The binder covered a patch of β-strands and adjoining loops on a bacterial DUF2283 domain-containing protein, a surface where acidic side chains lay alongside leucines and tyrosines. The binder was a 119-residue nanobody. All structures and changes in binding described here came from computational prediction, not from observation.

Target sequence: MAMQLNKQMIQACLGLSSELTKLPITHVRADYDKEADVLYLSFRKPQNATKTIESDDDILIRTDGDEIVGLTVLNAGSR

Starting nanobody: QVQLQESGGGLVQAGGSLRLSCAASGTILSDYDMGWYRQAPGKQREWVAGILTDGSTLYADFVKGRFTISRDNAKNTVFLQMNSLKPEDTAVYYCNRLVLGDNGERGPWGKGTQVTVSS

Co-folded model of the target and the binder:
Amino acid sequence: MAMQLNKQMIQACLGLSSELTKLPITHVRADYDKEADVLYLSFRKPQNATKTIESDDDILIRTDGDEIVGLTVLNAGSR
Amino acid sequence: QVQLQESGGGLVQAGGSLRLSCAASGTILSDYDMGWYRQAPGKQREWVAGILTDGSTLYADFVKGRFTISRDNAKNTVFLQMNSLKPEDTAVYYCNRLVLGDNGERGPWGKGTQVTVSS
């Protein structure tokens, strides 16, 4: 699908870039499931998470051993 | 092929209770982090409750203290006990996986089960 960019989307992406460069990660994939309002973040390709841990903010932490490999943000658009 | 069948919905007065069931075929529900979602007319589907493979449970704030998710692995079934129902709980309720694999597969949604709470 070709994405149509506009000024608001570009500004949002620039803000996101600013925050991402602060994290100690070199890979980020974001998948938004609009049908269920769930945002999936992966920090490794492939993610290969072996366990899911609940956080206090309706965020599921995806792990492989001691490594955090992704996040699942529930009700992401309504937060 | 995975099939999910939600049941147990109905019409209930505010303050009442219902117990929903999600039975599965073609998959083993205990292998997945499972959740309940709901969708009111004209609104986006929203997550309500989840149960992780280790048995841990989590709930959206708007249902905490009122809803309880559970699983019976022998029956390959996930349940949602809904107490103290409010008119704003009126929706079609669906079960599905909480998390996606690396290929982004969630599986198909079931038909859902209608819950209607009258005031």
């Amino acid at each position: 699908m070709a994405m149509q960019l506009n000024k608001q989307m570009i500004q949002a992406c620039l803000g996101l870039s600013s925050e991402l460069t602060k994290l100690p990660i070199t890979h980020v994939r974001a998948d938004y499931d609009k049908e269920a309002d769930v945002l999936y973040l992966s920090f490794r390709k492939p993610q290969n998470a072996t366990k899911t841990i609940e956080s206090d903010d309706d965020i599921l932490i995806r792990t492989d051993g001691d490594e955090i490999v992704g996040l699942t943000v529930l009700n992401a658009g309504s937060r | 092929q995975v099939q999910l069948q939600e049941s147990g919905g109905g019409l209930v007065q505010a303050g009442g209770s219902l117990r929903l069931s999600c039975a599965a075929s073609g998959t083993i529900l205990s292998d997945y982090d499972m959740g309940w979602y709901r969708q009111a007319p004209g609104k986006q589907r929203e997550w309500v409750a989840g149960i992780l493979t280790d048995g841990s449970t989590l709930y959206a704030d708007f249902v905490k203290g009122r809803f309880t998710i559970s699983r019976d692995n022998a029956k390959n079934t996930v349940f949602l006990q809904m107490n103290s129902l409010k008119p704003e709980d009126t929706a079609v309720y669906y079960c599905n996986r909480l998390v996606l694999g690396d290929n982004g597969e969630r599986g198909p949604w079931g038909k859902g089960t209608q819950v209607t709470v009258s005031s």

Residues are numbered sequentially along each chain, not by an antibody scheme. At the start, the binder's framework residues Y37, Q44 and W109 met the target's stretch from Y32 to D37, while framework W47 lay against target D58, L74 and N75. Binder L58 in CDR2 touched target E54 and L60, and CDR3 reached target D33 and Q47. Each variant was compared with its parent, the best design up to that point.

## Variant 1: R106E

The R106E variant looked, in the prediction, like a far worse binder than the parent. In the parent, R106 in CDR3 formed a salt bridge with target D33. Glutamate reversed the charge, plausibly turning attraction into repulsion, though the variant could not be placed reliably on the target. R106 stayed.

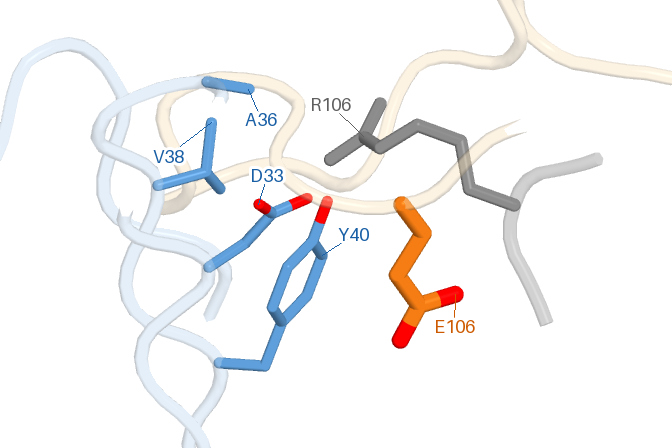
R106E laid onto the parent's pose near target D33, A36, V38 and Y40, with the old side chain gray, the new one orange and target residues blue. Dashes in these pictures mark polar contacts in a single prediction; a bond that most other predictions lack is treated as absent in the text.

## Variant 2: R106W

The R106W mutant was expected to bind much less avidly than the parent. Tryptophan offered a broad surface for packing but no positive charge for target D33, so the salt bridge was probably missed. No dependable complex emerged, and the mutation was dropped.

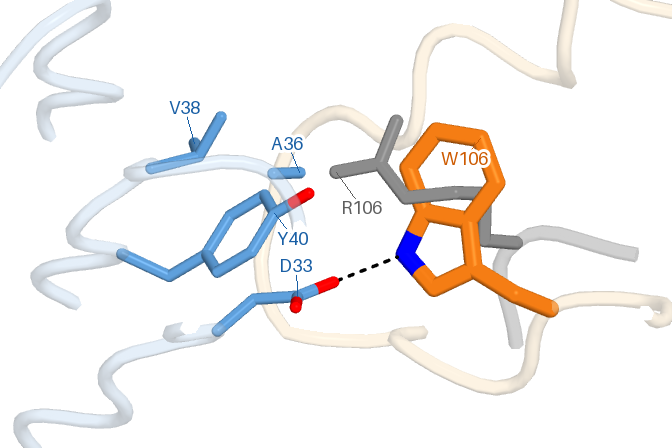
R106W with target D33, A36, V38 and Y40.

## Variant 3: V99Y

Under V99Y, the interface was predicted to become weaker. Binder V99 in CDR3 had only grazed target Y40 and T72. A tyrosine ring may have needed more room than the site offered, but the variant's placement was too uncertain to tell. Valine was retained.

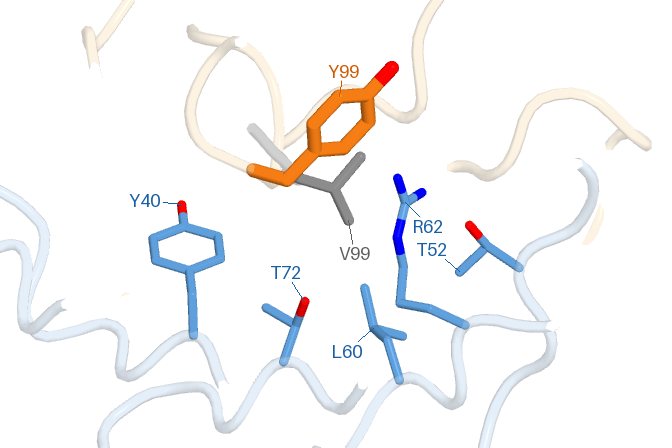
V99Y with target Y40, T52, L60, R62 and T72.

## Variant 4: R106N

R106N left the binder's modelled hold on the target much looser. Asparagine can donate hydrogen bonds, but it is short and neutral, and the binding geometry was unresolved. Polarity alone apparently could not replace arginine's salt bridge to target D33, so the parent stood.

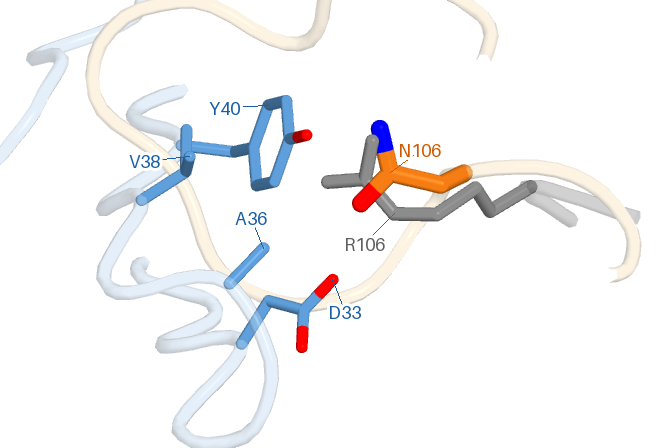
R106N laid onto the parent's pose beside target D33, A36, V38 and Y40.

## Variant 5: D33Y

With D33Y in place, the binder was predicted to underperform the parent by a wide margin. This was the binder's own D33, in CDR1, which had no consistent contact with the target. The variant gave no trustworthy complex, so the contacts did not explain the loss. Aspartate stayed.

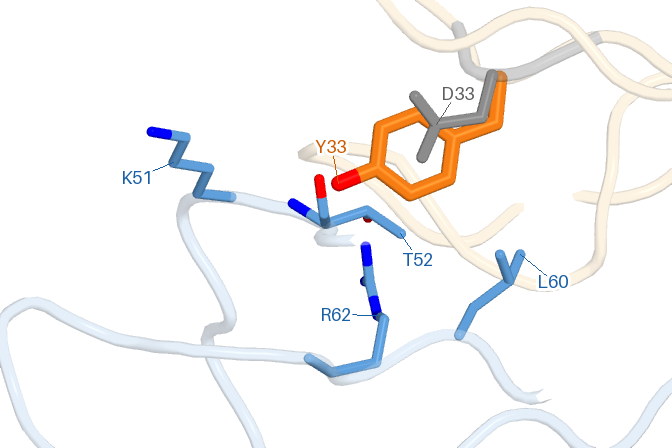
Binder D33Y laid onto the parent's pose near target K51, T52, L60 and R62.

## Variant 6: L52D and D102L

For L52D with D102L, the predicted outcome was a large loss of affinity. Binder L52 in CDR2 had no steady partner, while D102 in CDR3 hydrogen-bonded to the backbone of target Q47. A leucine side chain cannot make such a bond, and the new aspartate added charge near an acidic surface. Either could have hurt, and no reliable structure was obtained. Both were discarded.

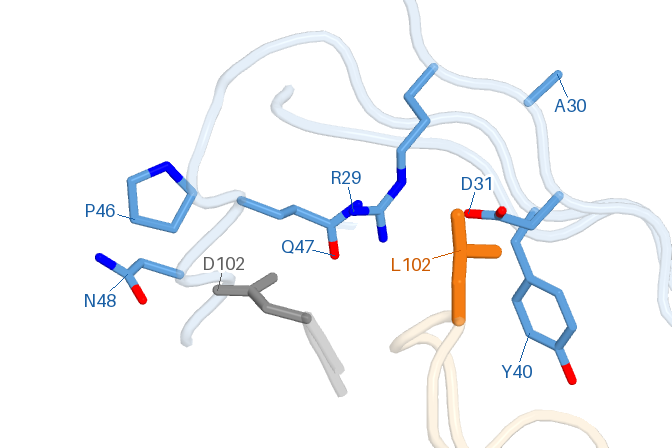
D102L laid onto the parent's pose near target R29, D31, P46, Q47 and N48.

## Variant 7: L58A

The L58A variant looked like a much poorer binder than the parent in the model. Binder L58 in CDR2 had rested against target E54 and L60. Trimming it to a methyl group probably removed useful nonpolar contact, although the variant found no convincing position on the target. Leucine was kept.

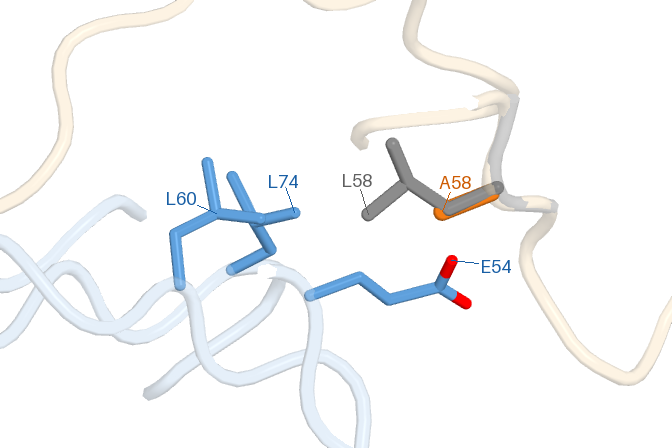
L58A laid onto the parent's pose beside target E54, L60 and L74.

## Variant 8: L52W

The L52W mutant was predicted to bind far less avidly than the parent. Binder L52 had no persistent contact to lose, and the variant's position was uncertain. The large indole may have fitted poorly at this part of CDR2, but the contacts could not establish that. The parent was unchanged.

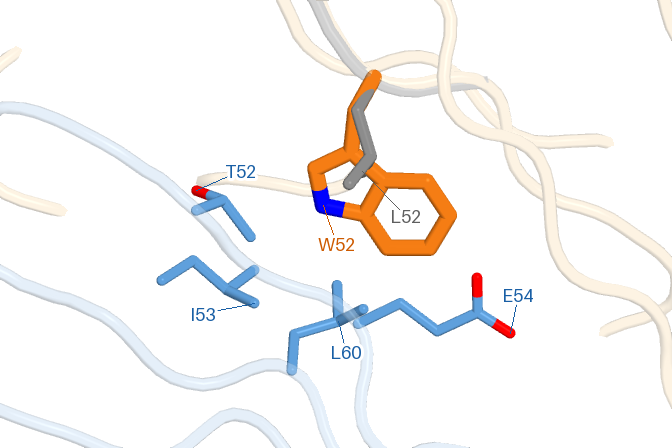
L52W laid onto the parent's pose near target T52, I53, E54 and L60.

## Variant 9: D102E

Under D102E, the computed interface became stronger. Both the old aspartate and the new glutamate in CDR3 hydrogen-bonded to the backbone of target Q47. The extra methylene may have let the carboxylate reach that loop more comfortably, though the bond itself was not new. This variant became the parent.

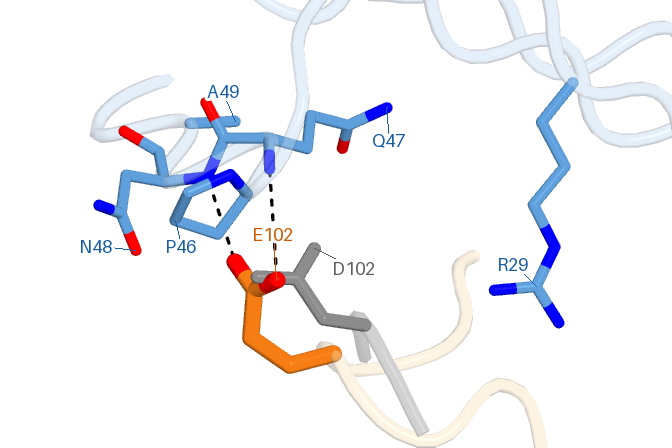
D102E with target R29, P46, Q47, N48 and A49.

## Variant 10: L52R and L100R

L52R with L100R left the predicted hold on the target far looser. In the current parent, binder L52 in CDR2 packed against target T52 and L60, and L100 in CDR3 against target Y40. Two nonpolar contacts were thus handed to long, charged side chains, and no credible complex resulted. The effects could not be separated here, and the pair was dropped.

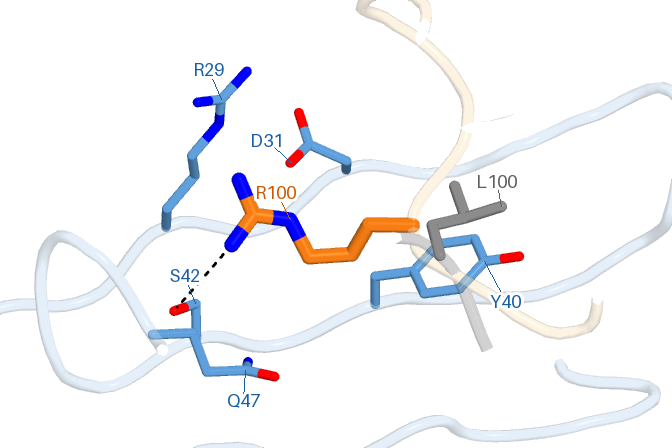
L100R with target R29, D31, Y40, S42 and Q47.

## Variant 11: Y32N and D54S

With Y32N and D54S in place, the binder was expected to outperform the parent. Neither position, 32 in CDR1 or 54 in CDR2, touched the target steadily before or after. Elsewhere, binder L52 gained packing against target I53 and E54, and the backbone of binder L100 gained a hydrogen bond to target Y40. The benefit was therefore probably indirect, perhaps from resettled loops or reduced negative charge, and neither mutation could be credited alone. Both were carried forward.

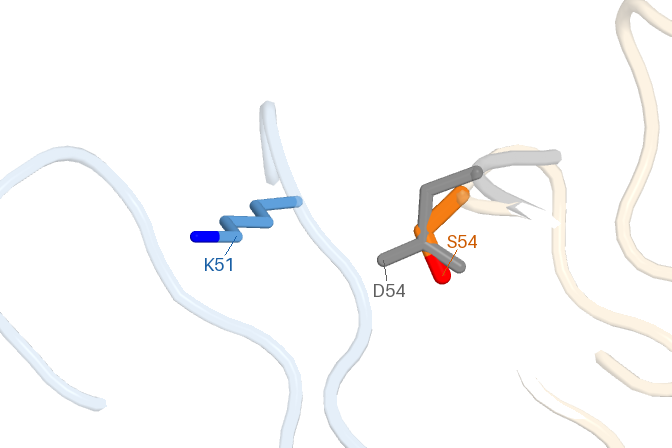
D54S with target K51.

## Variant 12: R106M

For R106M, the prediction was a large drop in affinity. Methionine packed against target A36 but gave up the salt bridge to target D33. Binder D33 and L52 also lost contact with target T52, and binder D61 came close to the like-charged target D57 and D58. A new hydrogen bond from the backbone of binder V99 to target Y40 evidently did not compensate. All four replacements for R106 lacked a positive charge, the likeliest shared cause of their losses. Arginine remained.

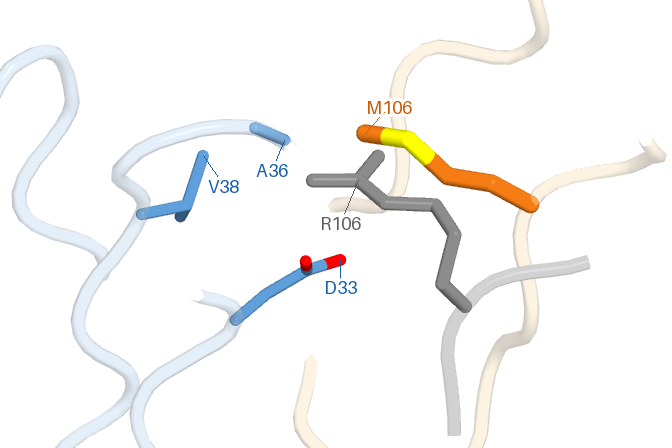
R106M with target D33, A36 and V38.

## Variant 13: L98S

The L98S variant looked like a far weaker binder than the parent in the calculation. Binder L98 in CDR3 had packed against target L60. Small, polar serine would presumably leave that leucine less well covered, though the variant could not be positioned with confidence. L98 was retained.

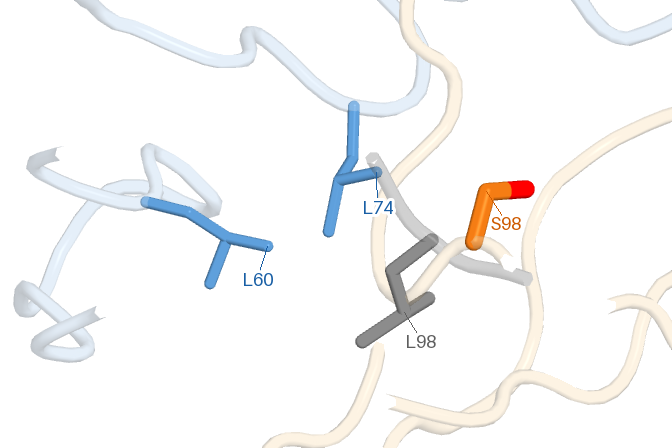
L98S laid onto the parent's pose beside target L60 and L74.

## Variant 14: L52Y and L58F

The L52Y and L58F double mutant was expected to bind much less avidly than the parent. In CDR2, L52 had touched target T52, I53, E54 and L60, whereas tyrosine touched only T52. F58 kept the contact with target L60 and added L74. Elsewhere, binder D33 lost its packing on target T52, binder E102 lost its packing on target P46, and the backbone bond from binder L100 to target Y40 disappeared. The rings may have shifted the binder, but neither was tested alone. Both leucines stayed.

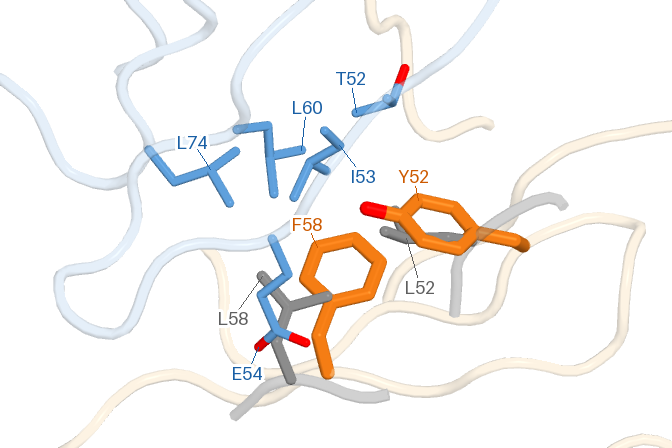
L52Y and L58F with target T52, I53, E54, L60 and L74.

## Variant 15: G104R

Under G104R, the modelled interface became neither clearly stronger nor weaker. Binder G104 in CDR3 had brushed target R29 and D31, and arginine found no steady partner. Binder R45 gained a hydrogen bond to the backbone of target E35, but the bonds from binder D33 to target T52 and binder Q44 to target Y32 were lost. Binder D61 also approached target D57 and D58. Extra positive charge without a partner seemed to offer little, and glycine was kept.

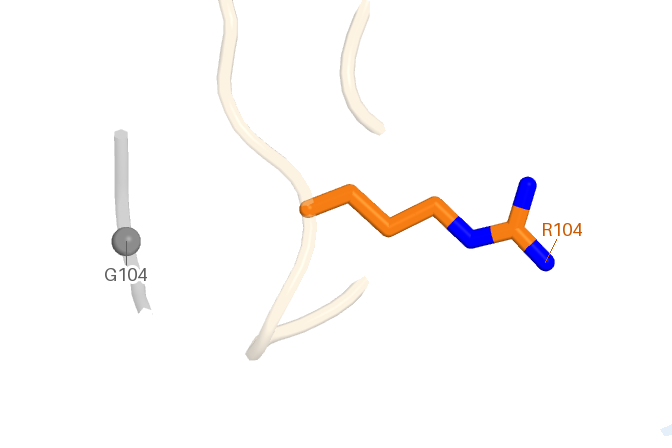
G104R with the old binder laid onto the new pose, and no target residue close enough to be drawn.

## Variant 16: L100R

L100R left the predicted hold on the target tighter. In CDR3, L100 had packed against target D33 and Y40, with a backbone hydrogen bond to Y40. Arginine still packed on Y40, and it also lay against target D31 and formed a salt bridge with it. Binder R106 gained a hydrogen bond to Y40 as well. These gains apparently outweighed the nearby positive charge of target R29 and the lost contacts of binder L52 with target L60 and binder N103 with R29. The result pointed to L52R as the likely problem in variant 10, although the parents differed. L100R was carried forward.

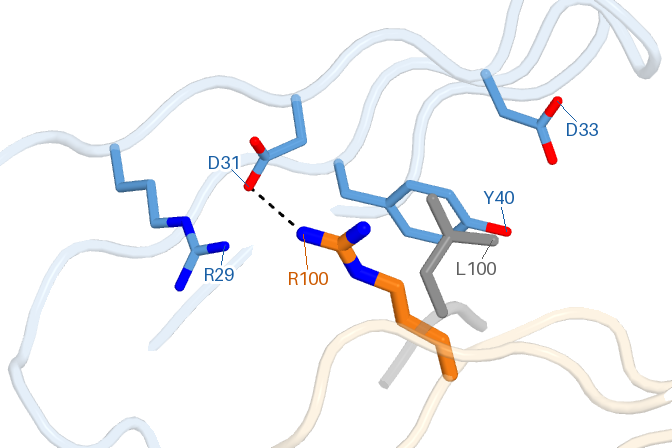
L100R with target R29, D31, D33 and Y40.

## Variant 17: S56N

With S56N in place, the binder roughly matched the parent in predicted affinity. Binder S56 in CDR2 hydrogen-bonded to target E54, and asparagine kept that bond while adding some packing against E54. Either small hydrogen-bond donor seemed adequate, and serine stayed.

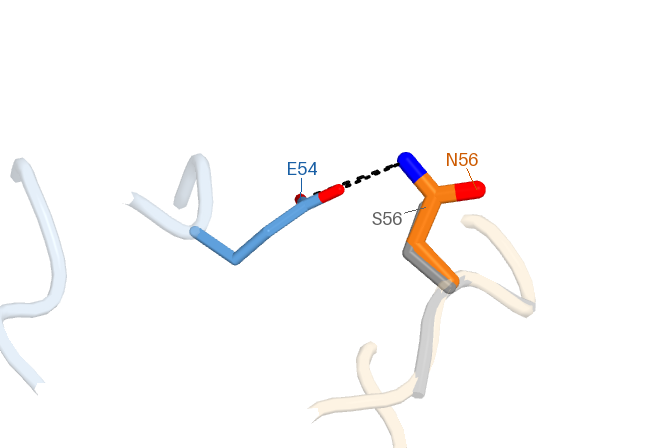
S56N with target E54.

## What the predictions favored

The best design was variant 16, carrying Y32N, D54S, L100R and D102E. It was predicted to bind far better than the starting nanobody, though its interface was modelled with only moderate confidence.

Final nanobody: QVQLQESGGGLVQAGGSLRLSCAASGTILSDNDMGWYRQAPGKQREWVAGILTSGSTLYADFVKGRFTISRDNAKNTVFLQMNSLKPEDTAVYYCNRLVRGENGERGPWGKGTQVTVSS

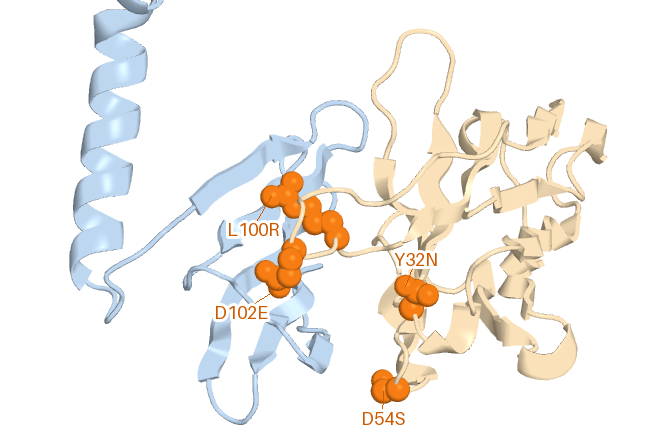
The final complex, with the target pale blue, the binder pale orange and side chains that differ from the start as orange spheres.

The predictions favored positive charge placed directly opposite the target's aspartates: binder R106 against D33 and binder R100 against D31, with both also touching target Y40. They preferred glutamate at binder 102, hydrogen-bonded to the backbone of target Q47 and N48. Around the target's T52 to E54 strand and L60, they favored leucines at binder 52, 58 and 98, with a small donor at 56 for target E54. Binder V99 against target R62 and T72 and binder D33 against target T52 were best left as they were, while N32 and S54 were supported only as a pair. Framework Q44, R45, W47 and W109 supplied further contacts but were never varied.

The changes to avoid, on these predictions, were removing the positive charge at binder 106, shrinking the leucines at 58 or 98, and putting bulky aromatic rings at 33, 52 or 99.